Side-chain changes in a nanobody designed against an ArnR1-like protein

The target was an ArnR1-like winged helix-turn-helix domain-containing protein from Sulfolobaceae.

Target sequence: MMYEIEMVLNAIKEGAVNPGDAVIKTGLPRYEVLALFHILEELGLIEPIYSKGSHKAFRLTKKGEEILEGLKKGYELYIFVKPNPVQS

Starting nanobody, numbered sequentially along the chain: EVQLVESGGGLVQPGGSLTLSCAASGFTFSSTPMAWYRQAPGKKRELVAGINSGGSTLYMDSVKGRFTISRDNAKNSVYLQMNSLRAEDTAVYYCARLAGMTAFIALVSHWGQGTLVTVSS

Backbone model:
Amino acid sequence: MMYEIEMVLNAIKEGAVNPGDAVIKTGLPRYEVLALFHILEELGLIEPIYSKGSHKAFRLTKKGEEILEGLKKGYELYIFVKPNPVQS
Amino acid sequence: EVQLVESGGGLVQPGGSLTLSCAASGFTFSSTPMAWYRQAPGKKRELVAGINSGGSTLYMDSVKGRFTISRDNAKNSVYLQMNSLRAEDTAVYYCARLAGMTAFIALVSHWGQGTLVTVSS
């Protein structure tokens, strides 16, 4: 997960604009790349720059660039995703 | 150089309390988010609680309401008050310096050596 996140973020920094581009650049399975794009968008690390039909193009956010730079330095990324935050 | 030194671990009975301390040096503590992580035997290291430079906190659900993270910028220290301790809280607790933190992610730049907390009858 952490290693794959770095690969996908780096692919986007280097010109990948959608999951298809990132699959080509990273060699990761398509289903993993699709899931990572959803996760990275929800985390605010990538953002759409346009949308046409079902296709989106993405770029790194400022936070996404900061996280990528930290990962390249060997810093460890932890994600805290809760299945159900509502407790009423 | 960055140093994080934990203290305050020990043996405590279920329902008991402990306070962990982390003394930090080698960086601008007051502008740096900090966290406590823990690692039980055979398990992955997991976030317990985090605190940003402005004092805003977050907690994992398993400790919310029982644990309190705090910081004292004058003493370059971060604390974890642990109340109502359970056997499942047994772990090595680590102080962590964060390069970034949001509600969903933390990027850990440095770890302390850890302090053992054992909750046992």
């Amino acid at each position: 997960m952490m290693y794959e996140i770095e690969m996908v973020l780096n692919a986007i920094k280097e010109g990948a604009v959608n999951p298809g581009d990132a699959v080509i650049k990273t060699g990761l399975p398509r289903y993993e790349v699709l899931a990572l794009f959803h996760i990275l968008e929800e985390l605010g690390l990538i953002e759409p720059i346009y949308s046409k039909g079902s296709h989106k193009a993405f770029r790194l956010t400022k936070k996404g660039e900061e996280i990528l730079e930290g990962l390249k330095k060997g810093y460890e990324l932890y994600i805290f995703v809760k299945p159900n935050p509502v407790q009423s | 150089e960055v140093q994080l030194v934990e203290s305050g671990g020990g043996l405590v009975q279920p329902g008991g309390s402990l306070t962990l301390s982390c003394a930090a040096s080698g960086f601008t503590f007051s502008s740096t988010p900090m966290a406590w992580y823990r690692q039980a035997p055979g398990k992955k290291r997991e976030l317990v609680a985090g605190i940003n430079s402005g004092g805003s906190t977050l907690y994992m659900d398993s400790v919310k309401g029982r644990f309190t993270i705090s910081r004292d910028n004058a003493k370059n220290s971060v604390y974890l008050q642990m109340n109502s301790l359970r056997a499942e809280d047994t772990a090595v607790y680590y102080c962590a310096r964060l390069a970034g933190m949001t509600a969903f992610i933390a990027l850990v730049s440095h770890w302390g050596q850890g302090t053992l907390v054992t909750v046992s009858s």

Every structure and every effect on binding described here was predicted by a computational model, and none was measured.

The first candidate carried S109T in the nanobody's third complementarity-determining region (CDR3), where serine rested against target Y75. Predicted binding was reduced, and the model could not place the nanobody with confidence. Threonine keeps the hydroxyl but adds a methyl group near the backbone, so space may have been limited. The starting design remained the baseline.

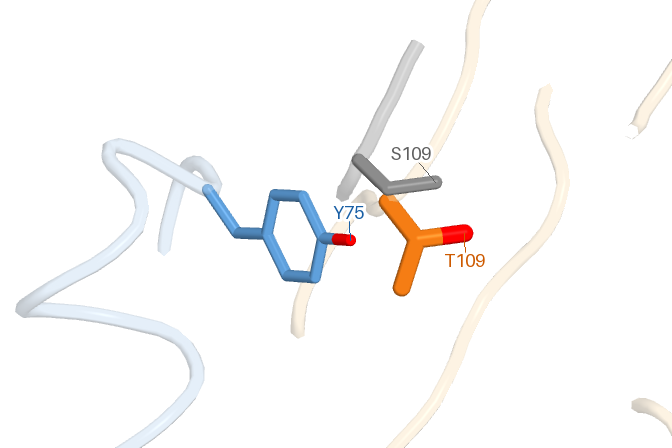
Nanobody change S109T beside target Y75, with the old side chain gray, the new one orange and the target blue. Each close-up shows one of several predicted models, with close polar atoms joined by dashes; a bond that most other predictions lack is treated as absent in the text.

Next came F104Y in CDR3. The phenylalanine touched target L43 and made a backbone hydrogen bond with target F80. Predicted binding was essentially unchanged, and the change was not kept. Tyrosine preserved both interactions and also reached target V81, an addition that apparently mattered little.

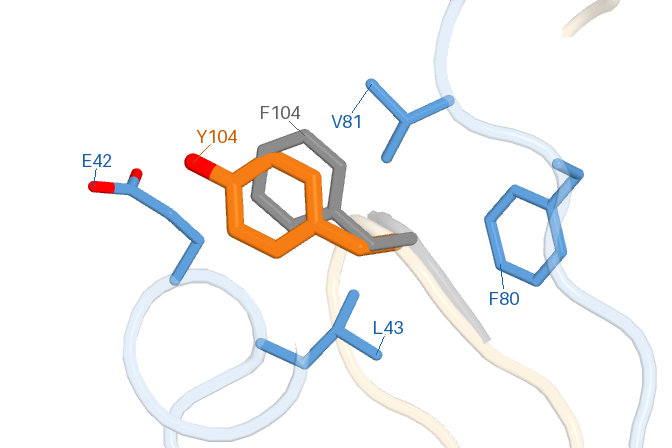
F104Y with target E42, L43, F80 and V81.

The third candidate combined I105L and S109L. In CDR3, I105 sat among the hydrophobic target residues L43, L45, I67, L77 and I79, while S109 met target Y75. By the model, this pair was less likely to bind than the baseline. No reliable complex emerged. Extra bulk at 109 would fit the threonine result, but the two changes could not be separated.

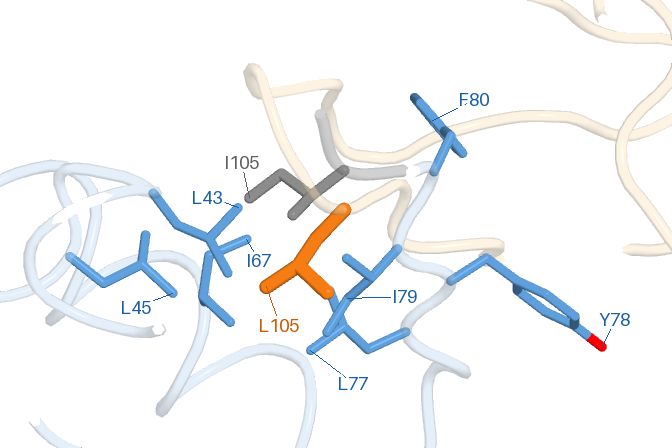
I105L overlaid on the baseline pose, among target L43, L45, I67, L77 and I79.

L58G in CDR2 was then paired with L107R in CDR3. L58 lay against target F80, and L107 against target I67, G70, Y75 and L77. Predicted binding fell, and the arrangement of the two proteins became uncertain. Either change could have been responsible, since glycine removed a packing side chain and arginine brought charge to a largely nonpolar patch.

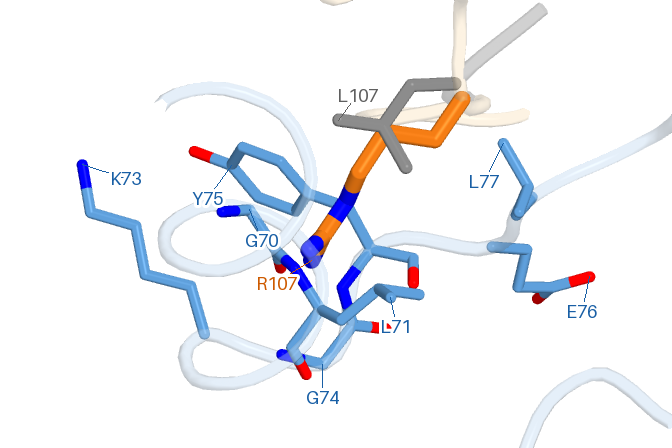
L107R overlaid on the baseline pose, near target G70, L71, Y75 and L77.

The fifth candidate replaced the serine beside target Y75 through the single change S109I. The model judged it less likely to bind and gave no dependable pose. Isoleucine and threonine differ in polarity, but both are branched and larger than serine, which suggested a problem of size or shape.

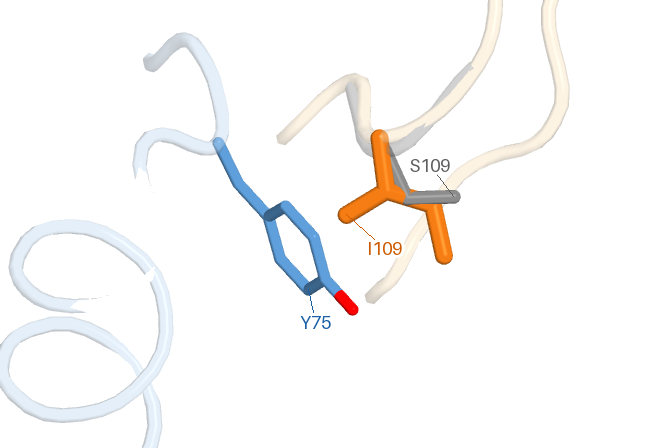
S109I overlaid on the baseline pose, beside target Y75.

Another candidate joined A99I to I105L, both in CDR3. A99 touched target Y75, and I105 occupied the hydrophobic patch around target I67 and L77. Predicted binding was reduced. Without a trustworthy complex the cause stayed open, although a bulky residue at 99 might have crowded Y75, as larger residues at 109 seemed to.

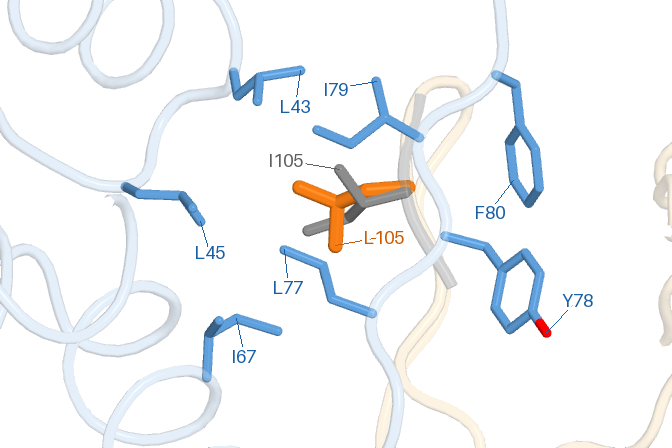
I105L with target L43, L45, I67, L77 and I79.

A106L and S109R were tried together. In CDR3, A106 hydrogen-bonded to the backbone of target Y78 and leaned on target F80, while S109 adjoined target Y75. The result was weaker predicted binding, with no settled placement of the nanobody. Both changes enlarged small residues at the interface, and either might have kept the two backbones apart.

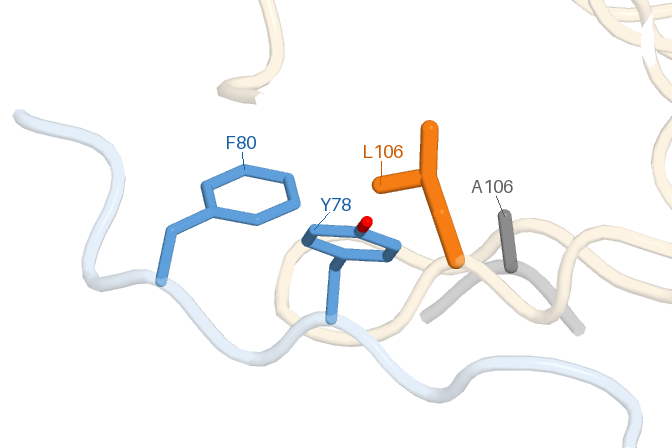
A106L beside target Y78 and F80.

The eighth candidate carried F104L and S109I, altering the ring that touched target L43 and the serine next to target Y75. It was less likely to bind, by the model, and its contacts could not be read with confidence. S109I had already done the same alone, so the result said little about leucine at 104.

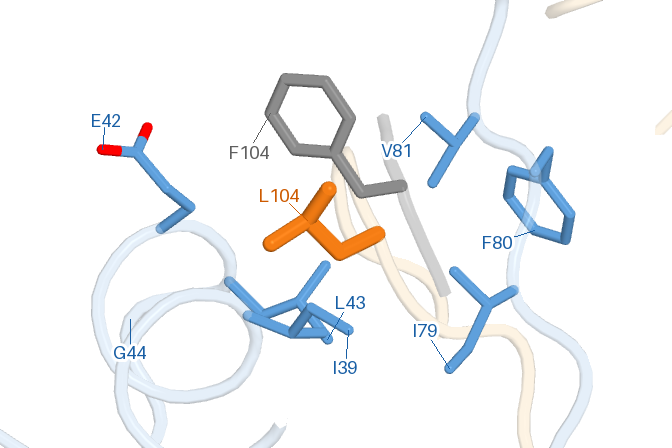
F104L overlaid on the baseline pose, near target E42, L43, F80 and V81.

V108H changed a CDR3 valine that lay against target Y78 and shared a backbone hydrogen bond with target E76. Predicted binding declined, leaving the starting design as the baseline. The model found no convincing arrangement. Valine favors an extended strand, and the larger, more polar histidine may have suited both the backbone pairing and the neighboring ring less well.

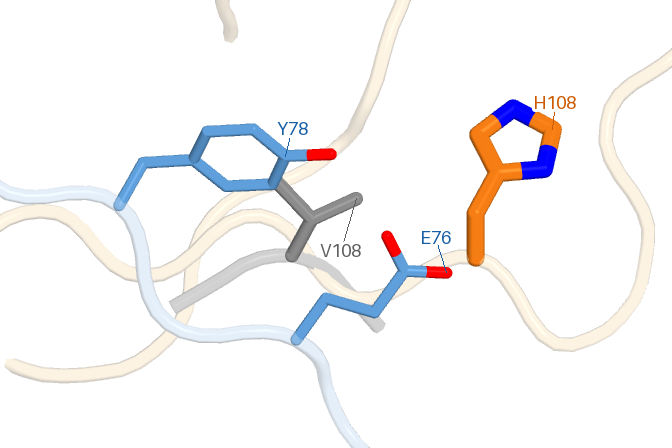
V108H overlaid on the baseline pose, beside target E76 and Y78.

The tenth candidate combined F104E with I105L. F104 contacted target L43 and the backbone of F80, and I105 contacted target L43, L45, I67, L77 and I79. Predicted binding improved, and both changes entered the baseline. Glutamate retained the contacts of phenylalanine, while leucine lost L43 and kept the rest, so the contacts did not explain the gain. The result did suggest that the earlier losses involving I105L had come from its partners, S109L and A99I.

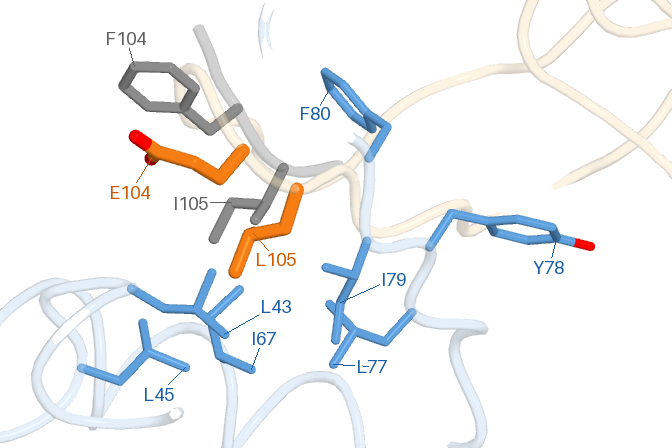
I105L and F104E with target L43, L45, I67, L77, I79 and F80.

E104G then removed the side chain that touched target L43. Relative to the new baseline, predicted binding was reduced, and glutamate stayed. Glycine kept the backbone hydrogen bond to target F80 but no longer reached L43. Nanobody L105 also lost target L45 and I79, while contacts appeared between nanobody M60 and target F80 and between nanobody L107 and target L71. The flexible glycine probably let CDR3 settle differently, loosening its neighbor's fit.

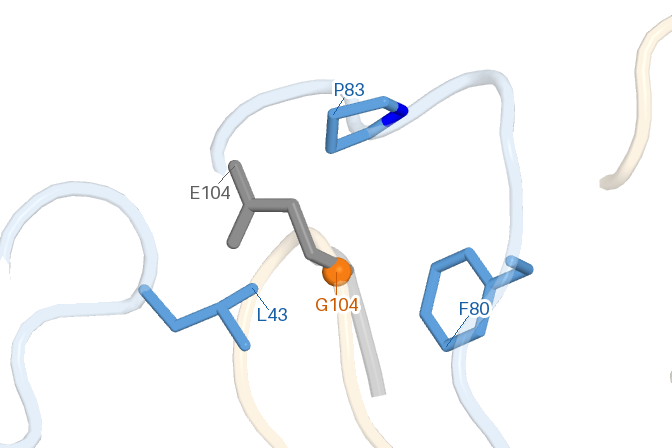
E104G with target L43, F80 and P83.

The next candidate paired Y59H in CDR2 with L105K. Y59 had no consistent contact with the target, whereas L105 nestled among target L45, I67, L77 and I79. Predicted binding dropped sharply, and no reliable complex was obtained. Lysine was the likelier cause, because burying a charge among hydrocarbon side chains is costly, but a contribution from Y59H could not be excluded.

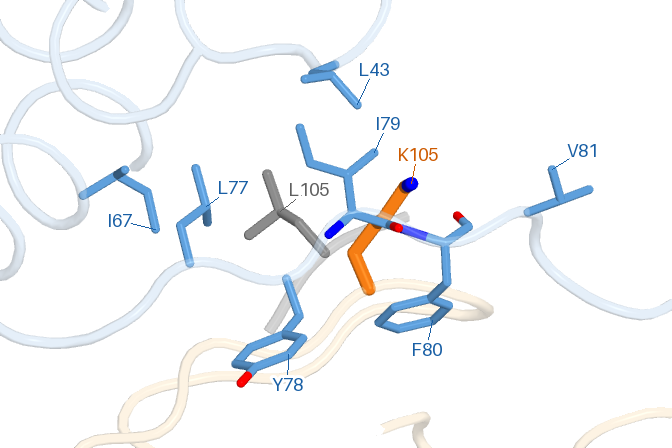
L105K overlaid on the baseline pose, among target L43, I67, L77 and I79.

E104Y put an aromatic ring where glutamate met target L43 and bonded to the backbone of target F80. Predicted binding stayed about level, so the baseline kept E104. Tyrosine made the same contacts. Position 104 thus seemed to need a side chain but to accept quite different ones. Since tyrosine had matched both phenylalanine and glutamate, the comparison also pointed indirectly to I105L as the source of the earlier gain.

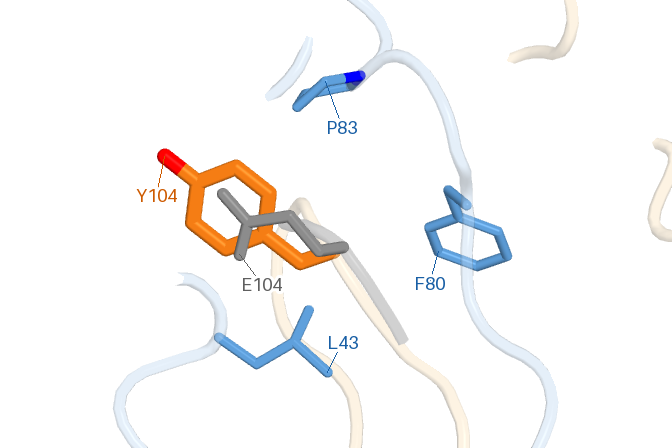
E104Y with target L43, F80 and P83.

G100Y introduced a large side chain at a CDR3 position that had no lasting contact with the target. By the model, this candidate was more likely to bind, and it became the baseline. The tyrosine lay against K63 and I67 on a target helix. Its ring probably extended the interface by covering the isoleucine and the hydrocarbon part of the lysine, and replacing glycine may also have steadied the loop.

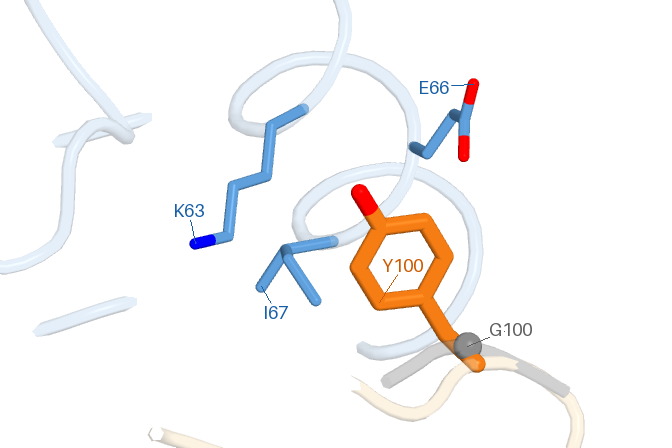
G100Y with target K63, E66 and I67.

T102D altered a CDR3 threonine that only grazed target K63 and F80. Predicted binding was improved, and the change was carried forward. Aspartate formed a salt bridge with K63, and nanobody E104 gained a contact with target V81. The likely benefit was that a negative charge near the lysine turned a marginal contact into a specific attraction.

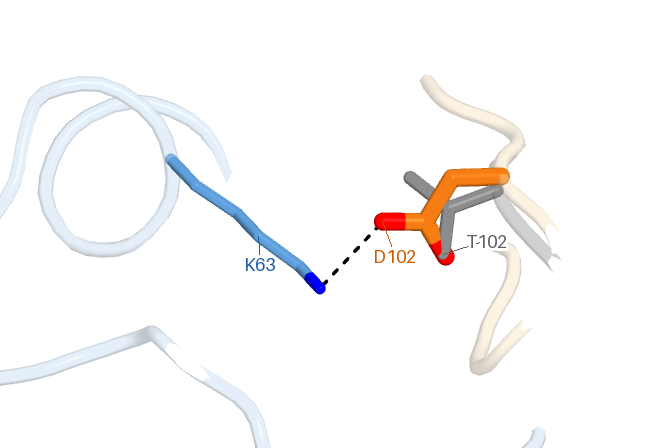
T102D beside target K63.

L107K replaced the CDR3 leucine lying against target I67, G70, Y75 and L77. The model rated this candidate far less likely to bind and could not position it reliably, so the baseline stood. Lysine presumably disrupted the nonpolar packing and brought a charge that was hard to accommodate. This agreed with the loss seen in the candidate containing L107R.

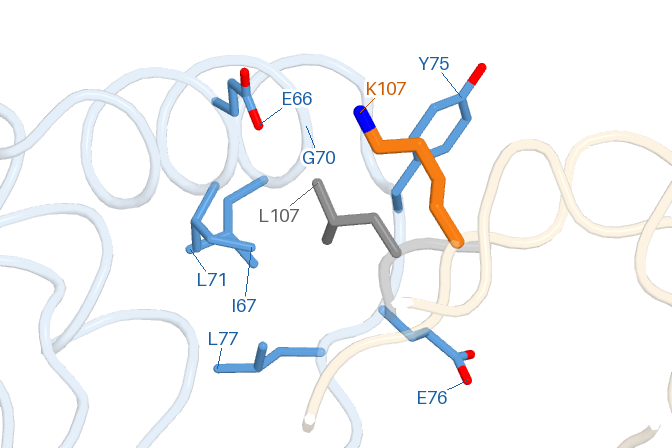
L107K with target I67, G70, L71, Y75 and L77.

The best design overall carried G100Y, T102D, F104E and I105L. Its predicted binding was greatly improved over the start, and its interface was modelled with confidence. In that complex, nanobody D102 and E104 both formed salt bridges with target K63, nanobody L105 touched target K63, I67, L77 and I79, and nanobody Y100 lay across target K63, E66 and I67.

Final nanobody sequence: EVQLVESGGGLVQPGGSLTLSCAASGFTFSSTPMAWYRQAPGKKRELVAGINSGGSTLYMDSVKGRFTISRDNAKNSVYLQMNSLRAEDTAVYYCARLAYMDAELALVSHWGQGTLVTVSS

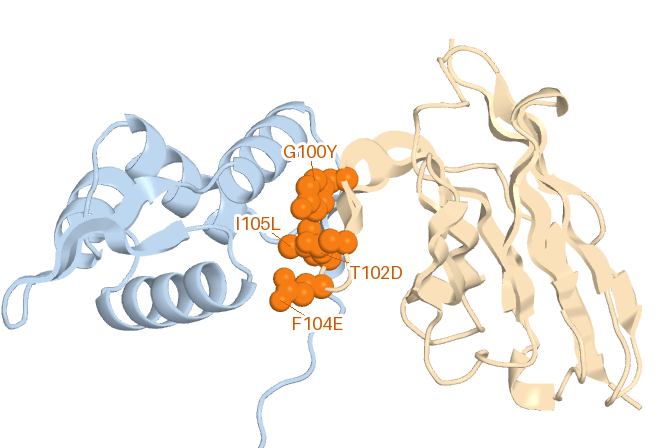
The whole final complex, with the target pale blue, the nanobody pale orange and the side chains that differ from the start as orange spheres.

For this target, the predictions favored a CDR3 running along a target strand, with binder positions 104, 106 and 108 making backbone hydrogen bonds to target F80, Y78 and E76, respectively. Beside this pairing, they favored leucines at binder 105 and 107 for the hydrophobic surface around target I67 and L77, and valine over histidine at 108. Binder Y37 and W111 covered target Y78, W111 also hydrogen-bonded to target E76, and binder L47 and L58 covered target F80, though none of these was tested alone. Toward the helix bearing target K63, predicted binding benefited from tyrosine at binder 100 and an acidic residue at 102, while 104 accepted an acidic or aromatic side chain.

The predictions weighed most heavily against positive charge at binder 107 and probably at 105. They also disfavored glycine at 104 and every larger replacement tried for serine at 109. Keeping alanine at 99 and 106 appeared prudent, although that evidence came only from paired changes.